A glutamate on a strand of the target, a metal-sulfur cluster assembly factor, was touched by both the N-terminus and the CDR3 loop of the starting nanobody. All structures and binding outcomes described here were computed, not measured.

Target: MQPADIPTALKHRLQRIEDPEMGLSILDLGLIYGFEEKDNAVRLTMTLTSPTCPMGGLITDQVEEALAACFPGKPTEVVVTFDPPWTPERMTDDAF

Starting nanobody: QVQLVESGGGLVQPGGSLRLSCAASGITSDYPSMGWYRQAPGKQRELVARSDPYGIITYADSVKGRFTISRDNDKSTVYLQMNSLKPEDTAVYYCNIQFRNPRTGDEIKSWGQGTQVTVSS

Backbone model:
């Protein structure tokens, strides 16, 4: 994950979003795979710790709220992918 | 990439009606979940109405009986007919589309830019 590609305001909001089962922020877990800002829209690509994560909807809802807050008036898109699948090696001590 | 074009908002007197439209492109599923949310200043975004891929329609309690969601799958368009509008309905209304790409398994959630609805005497 390349956190330097994520705007600072968005990074701060994402840091507050936690996976309730893991007790860590989605940044610390390495769940953010990418971020793209185009002329009039933003797209965030992420994963979950497993495809059957029962908290996936809660997490993605919070990500959507963070995007809306940071990019008011812009269309937003969240893509949840499992390719590549998440592994614990993505958990590092720094925010990605 | 999904693209959403919302329209139909505006200024209306209490008791009036508006019809919102959201035309979508770039959907790679035959039966997406489509819905409308709204956000008033200083409040969180809330569900207004949603039509899921299994035919279940959900409304917020505050709009039941006054708002009707419908969709035209041939045009990839979702509508919100809003009747008996109240000042409390004043908000930015957002179109939301969710689907799973059957080729990749990715889950996609897309939001439009929003359209303002103002109900004021």
């Amino acid at each position: 994950m390349q956190p330097a590609d994520i705007p600072t305001a968005l990074k701060h909001r994402l840091q507050r979003i936690e996976d309730p089962e893991m007790g860590l922020s989605i940044l610390d877990l390495g769940l953010i795979y990418g971020f793209e800002e185009k002329d009039n829209a933003v797209r965030l690509t992420m994963t979950l710790t497993s495809p059957t994560c029962p908290m996936g909807g809660l997490i993605t809802d919070q990500v959507e709220e963070a995007l809306a807050a940071c990019f008011p008036g812009k269309p937003t898109e969240v893509v949840v992918t499992f390719d590549p699948p998440w592994t614990p090696e993505r958990m590092t001590d720094d925010a990605f | 990439q999904v693209q959403l074009v919302e329209s139909g908002g505006g200024l209306v007197q209490p008791g009036g009606s508006l019809r919102l439209s959201c035309a979508a492109s770039g959907i790679t599923s035959d039966y997406p979940s489509m819905g409308w949310y709204r956000q008033a200043p200083g409040k969180q975004r809330e569900l207004v109405a949603r039509s899921d891929p299994y035919g279940i329609i959900t409304y917020a309690d505050s709009v039941k009986g006054r708002f009707t969601i419908s969709r035209d799958n041939d045009k990839s368009t979702v509508y919100l007919q809003m009747n008996s509008l109240k000042p409390e309905d004043t908000a930015v209304y957002y179109c939301n589309i969710q689907f799973r790409n059957p080729r990749t398994g990715d889950e996609i959630k897309s939001w439009g830019q929003g359209t303002q609805v103002t109900v004021s005497s």

Numbering is sequential along each chain. That glutamate, E77, lay in the target strand running to T81. Binder residues 107, 109 and 111 made backbone hydrogen bonds with target V80, V78 and T76, respectively, beside a helix carrying T60 and E64. Each candidate was made from, and compared with, the incumbent, the best design at that point.

## Candidate 1

In Y31H/I57L/K109I, binder Y31 (CDR1) and I57 (CDR2) had no steady target contact. K109 (CDR3) had hydrogen-bonded to target T60, formed a salt bridge with D61 and rested against E64. The changes pushed predicted binding upward, and this candidate became the incumbent.

I109 gave up the polar side-chain contacts, packed against T60 and E64, and kept the backbone bond to V78. Its branched shape may suit both strand and helix, although the changes were not separated here.

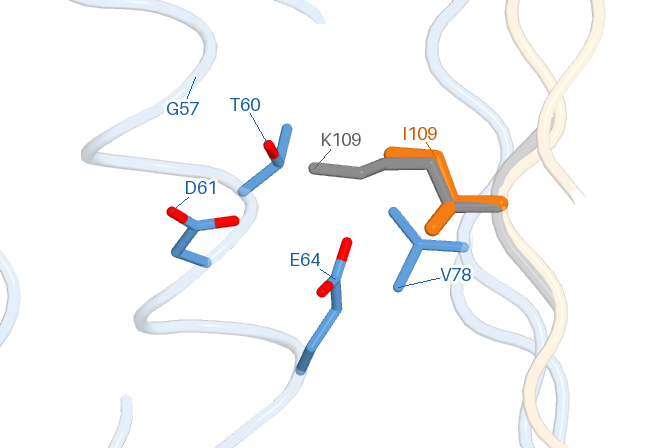
K109I with target T60, D61, E64 and V78, showing the old side chain in gray, the new in orange and the target in blue. In every panel, a dashed line is a polar contact in that particular model; the text follows the consensus of the predictions, so the two can differ.

## Candidate 2

D106E/I108D/I109V altered three CDR3 residues. D106 had touched target V79 and hydrogen-bonded to T81, I108 had lain against E77 and V79, and I109 against the helix. The predicted grip loosened sharply.

No reliable pose emerged. An aspartate near E77 could bring repulsion and cost nonpolar contact, but no single change could be blamed.

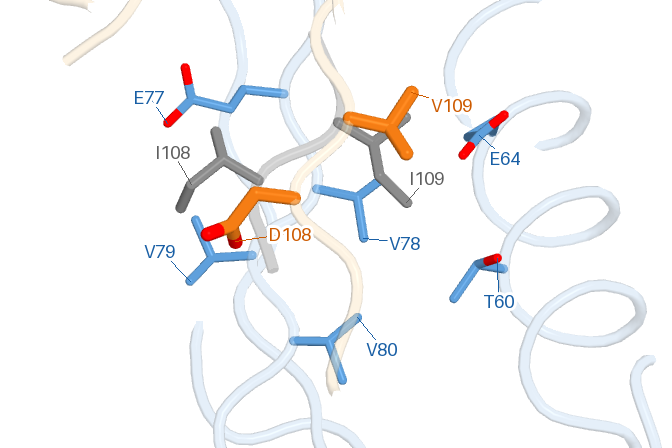
I109V and I108D laid onto the incumbent's pose, with target T60, E64 and E77 to V80.

## Candidate 3

In E107I/I109L/S110N, binder E107 had made only its backbone bond to target V80, I109 had touched T60 and E64, and S110 had hydrogen-bonded to E77. For predicted binding, the combination was inconsequential, and it was not kept.

I107 and N110 preserved their predecessors' bonds, while L109 packed on V78 instead of the helix. Framework Y37 and R45 reached target D61 and E64, but W111 lost its hydrogen bond to E64. Gains and losses may have cancelled.

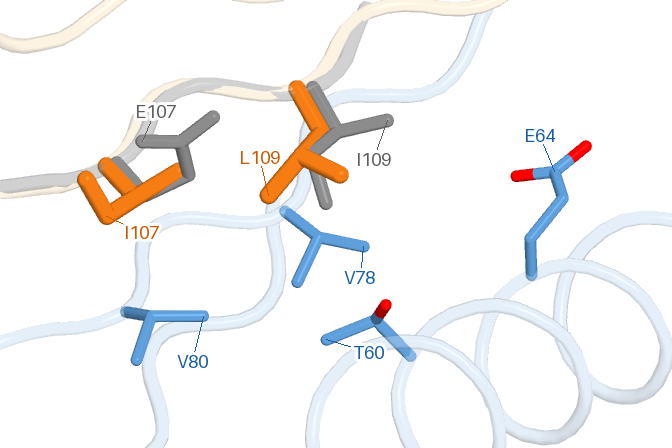
I109L and E107I with target T60, E64, V78 and V80.

## Candidate 4

E107L alone replaced the glutamate whose backbone paired with target V80. Carrying it, the binder was predicted to bind better than the incumbent, and took its place.

L107 kept the backbone bond and added side-chain packing on V80. A moderately sized nonpolar group probably suits that valine better than a carboxylate.

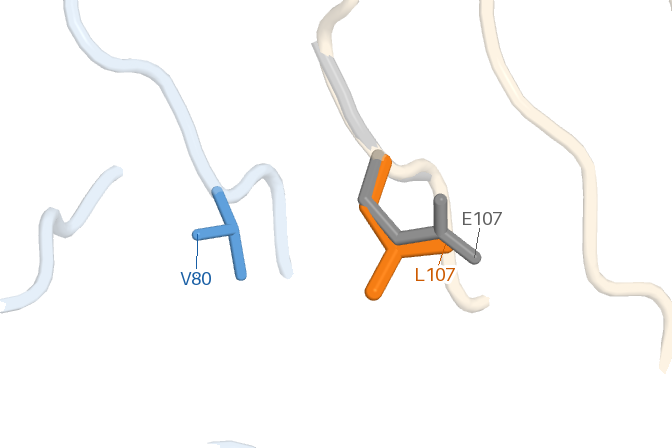
E107L with target V80.

## Candidate 5

I109Y replaced an isoleucine that now rested on target E64 and paired with V78. Predicted affinity was lower than the incumbent's.

Y109 lay against T60 and V80 instead of E64. Binder R45 gained a salt bridge to E64, while W111 lost its hydrogen bond there. The ring may have been too bulky to preserve the fit beside the helix.

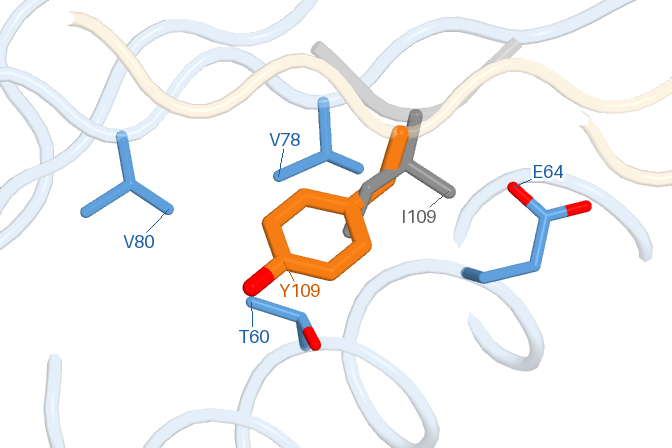
I109Y with target T60, E64, V78 and V80.

## Candidate 6

H31Y restored the original CDR1 residue at a position without steady target contact. The modelled interface bound no differently, and H31 stayed.

Y31 made no lasting contact either, suggesting that the gain in candidate 1 came from its other changes.

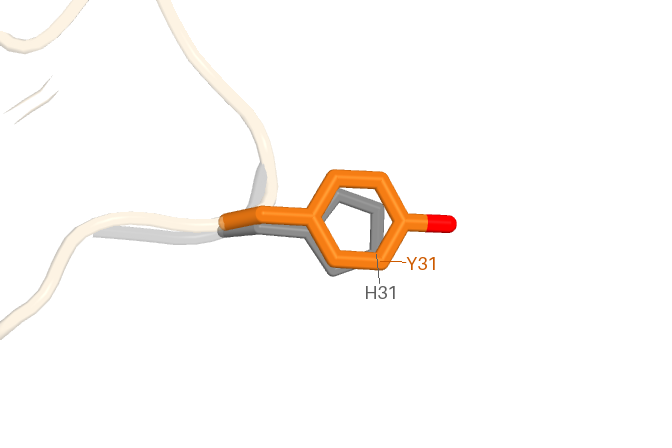
H31Y, with no target residue near enough to draw.

## Candidate 7

I108W enlarged the CDR3 side chain lying across target E77 and V79. It pushed predicted binding steeply downward.

W108 kept those contacts and reached R43, but binder I109 came away from E64, and Q113 from K74. The indole may have shifted the loop at its neighbors' expense.

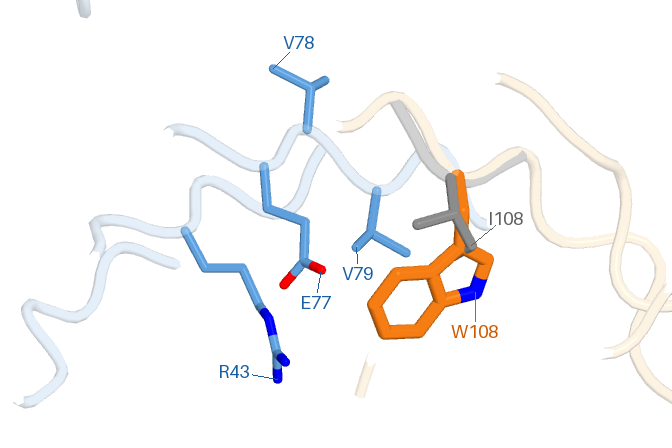
I108W with target R43, E77, V78 and V79.

## Candidate 8

L107W/I109N/S110Y replaced the binder residues touching target V80, E64 and E77, respectively. The computed grip weakened greatly.

The complex could not be placed with confidence. Added bulk and a polar residue at 109 were both plausible causes.

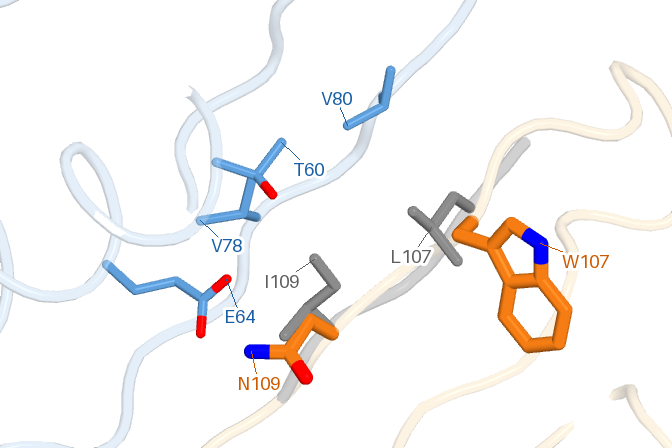
L107W and I109N laid onto the incumbent's pose, with target T60, E64, V78 and V80.

## Candidate 9

L107W alone replaced the leucine packed on target V80. For predicted binding, it was very harmful.

W107 retained both the packing and the backbone bond, so the contacts did not explain the loss. This change could have been enough to account for candidate 8.

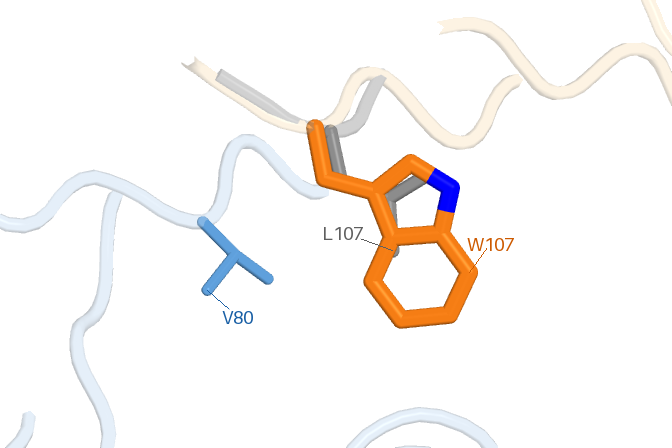
L107W with target V80.

## Candidate 10

S110K replaced the CDR3 serine hydrogen-bonded to target E77. With it, the binder was expected to bind far worse than the incumbent.

K110 formed a salt bridge with E77, while binder Q113 lost contact with K74. Opposite charge was evidently not enough; a long, flexible chain may fit less well than a short hydrogen-bond donor.

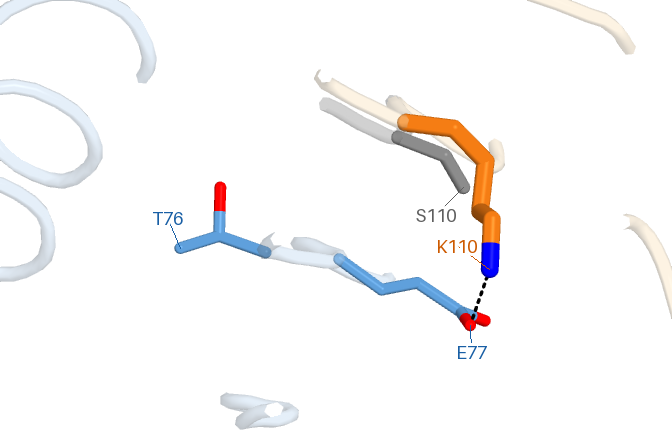
S110K with target T76 and E77.

## Candidate 11

S110D put an acid in place of the same hydroxyl partner of target E77. Predicted affinity fell far below the incumbent's.

No dependable pose was found. Aspartate normally cannot donate a side-chain hydrogen bond and would probably repel E77.

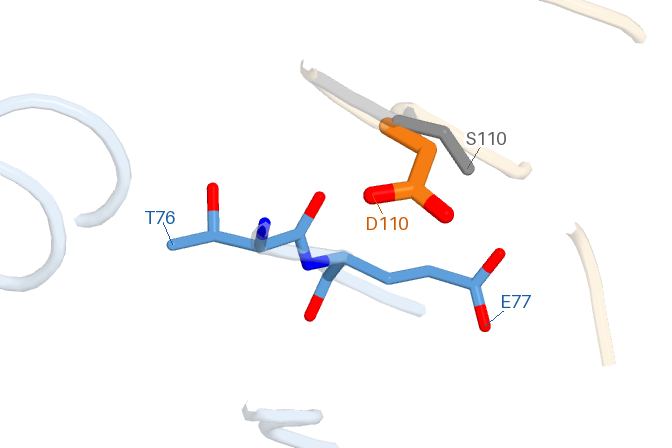
S110D laid onto the incumbent's pose, with target T76 and E77.

## Candidate 12

In D106S/I108V/I109L, binder D106 had engaged target V79 and T81, I108 had covered E77 and V79, and I109 had met E64. The modelled interface bound much worse.

The binder's position was uncertain. Because I109L had been tolerated within candidate 3, the shorter side chains at 106 and 108 were likelier causes, though neither was isolated.

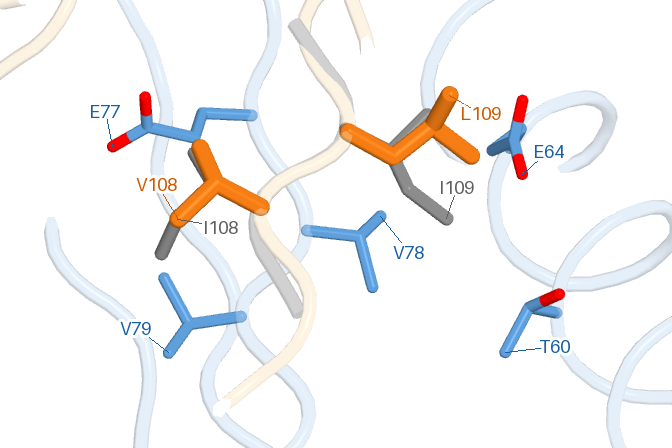
I109L and I108V laid onto the incumbent's pose, with target T60, E64 and E77 to V79.

## Candidate 13

N101D/P102S/I109K changed two CDR3 residues lacking steady target contact, along with the isoleucine against target E64. The set pushed predicted binding downward.

D101 and S102 remained off the interface. K109 hydrogen-bonded to T60 and formed salt bridges with D61 and E64. These apparently did not make up for losing isoleucine, although removing the proline could also have altered the loop.

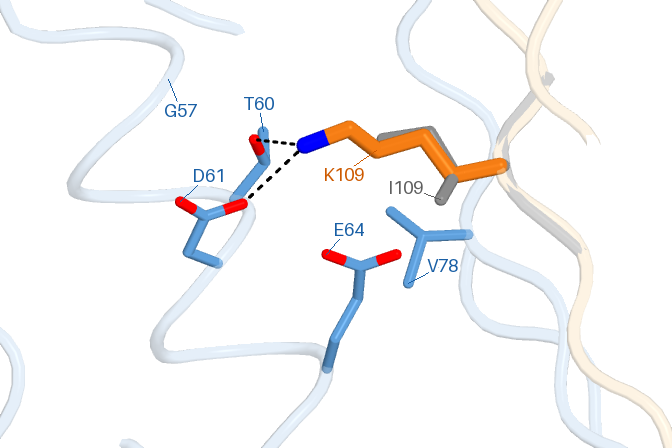
I109K with target T60, D61, E64 and V78.

## Candidate 14

I56T/L107E/I109K changed a non-contacting CDR2 residue and the binder residues packed on target V80 and E64. The predicted grip loosened.

K109 regained T60 and D61, but E107 lacked the packing on V80, and Q113 left K74. The result was consistent with candidate 4, where leucine had been favored over glutamate.

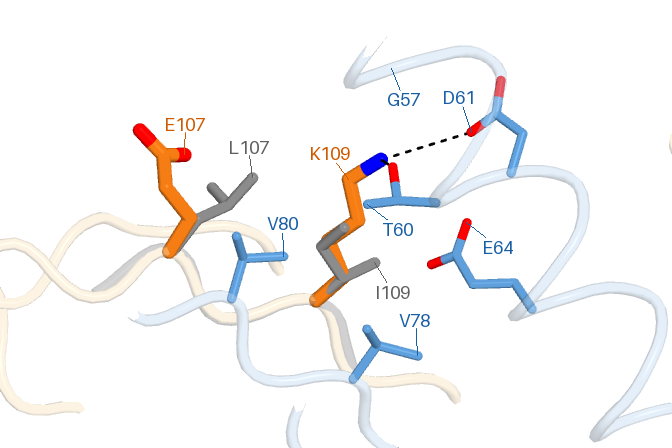
I109K and L107E with target T60, D61, E64, V78 and V80.

## Candidate 15

I109R alone replaced the isoleucine beside target E64. It was detrimental to predicted binding.

R109 formed salt bridges with D61 and E64, yet binder L107 no longer packed on V80. As with lysine, exposed charge pairs seemed worth less than a compact nonpolar fit.

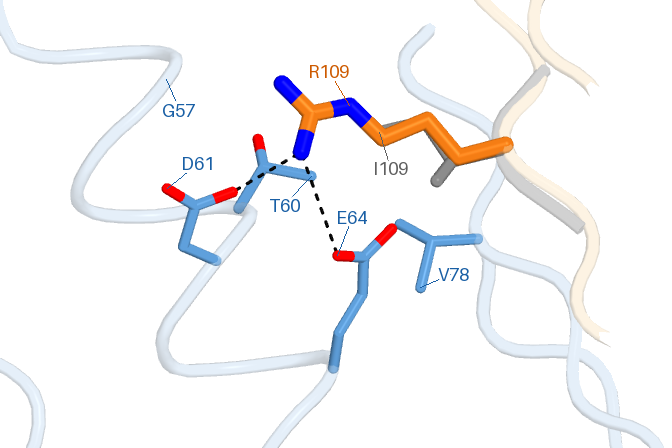
I109R with target T60, D61, E64 and V78.

## Candidate 16

In L107M/I108Y/S110Y, binder L107 had packed on target V80, I108 on E77 and V79, and S110 had bonded to E77. Carrying these changes, the binder was predicted to bind much worse than the incumbent.

Y110 still bonded to E77, but M107 lost the V80 packing and Y108 touched only V79. Binder I109 and W111 lost packing and a hydrogen bond, respectively, at E64, which R45 now reached. The larger residues may together have displaced the loop.

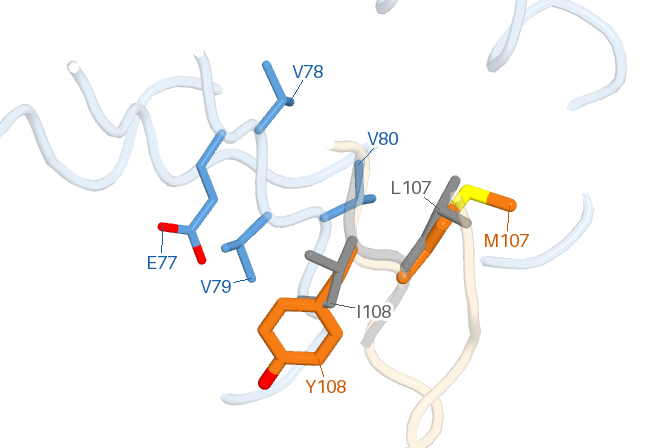
I108Y and L107M with target E77, V78, V79 and V80.

## Candidate 17

I108L exchanged the isoleucine on target E77 and V79 for its isomer. Computed affinity was far lower than the incumbent's.

L108 only grazed the strand. At E64, binder I109 lost its packing and W111 its hydrogen bond, while R45 gained a salt bridge. Since size was unchanged, isoleucine's shape, with branching near the backbone, probably mattered.

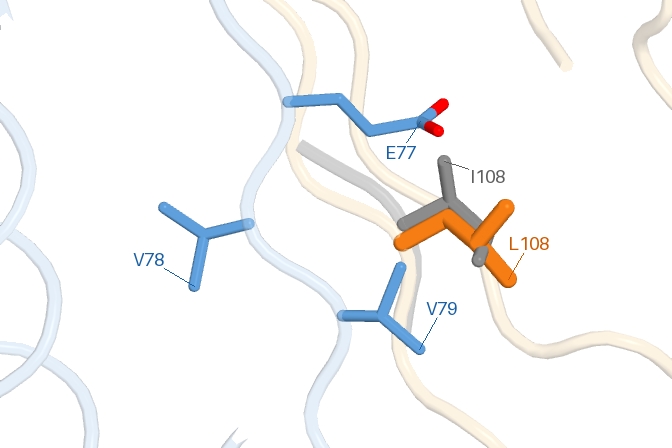
I108L with target E77, V78 and V79.

## Design and site preferences

The best design was candidate 4, carrying Y31H/I57L/E107L/K109I. Its interface was modelled with confidence, and it was predicted to bind far better than the start.

Final nanobody: QVQLVESGGGLVQPGGSLRLSCAASGITSDHPSMGWYRQAPGKQRELVARSDPYGILTYADSVKGRFTISRDNDKSTVYLQMNSLKPEDTAVYYCNIQFRNPRTGDLIISWGQGTQVTVSS

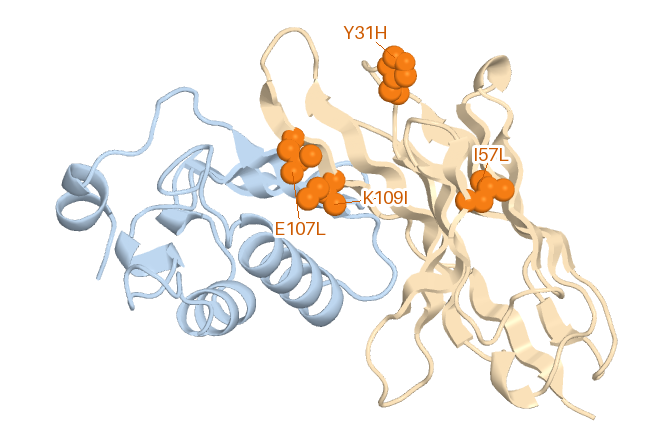
The final complex, with the target pale blue, the binder pale orange and side chains differing from the start as orange spheres.

The predictions favored backbone pairing with target T76, V78 and V80, supported by medium-sized aliphatic side chains: leucine at binder 107 against V80, isoleucine at 108 across E77 and V79, and isoleucine at 109 against E64. Position 110 suited a small, neutral hydrogen-bond donor to E77, with serine retained and asparagine tolerated in one combination. Binder D106 at T81, W111 at E64, Q113 at K74 and P75, and the N-terminus at R43 and E77 completed the interface, though none was varied alone.

The predictions disfavored aromatic residues at 107 to 109, leucine at 108, either charge at 110, and trading nonpolar packing at 109 for salt bridges with the acidic helix.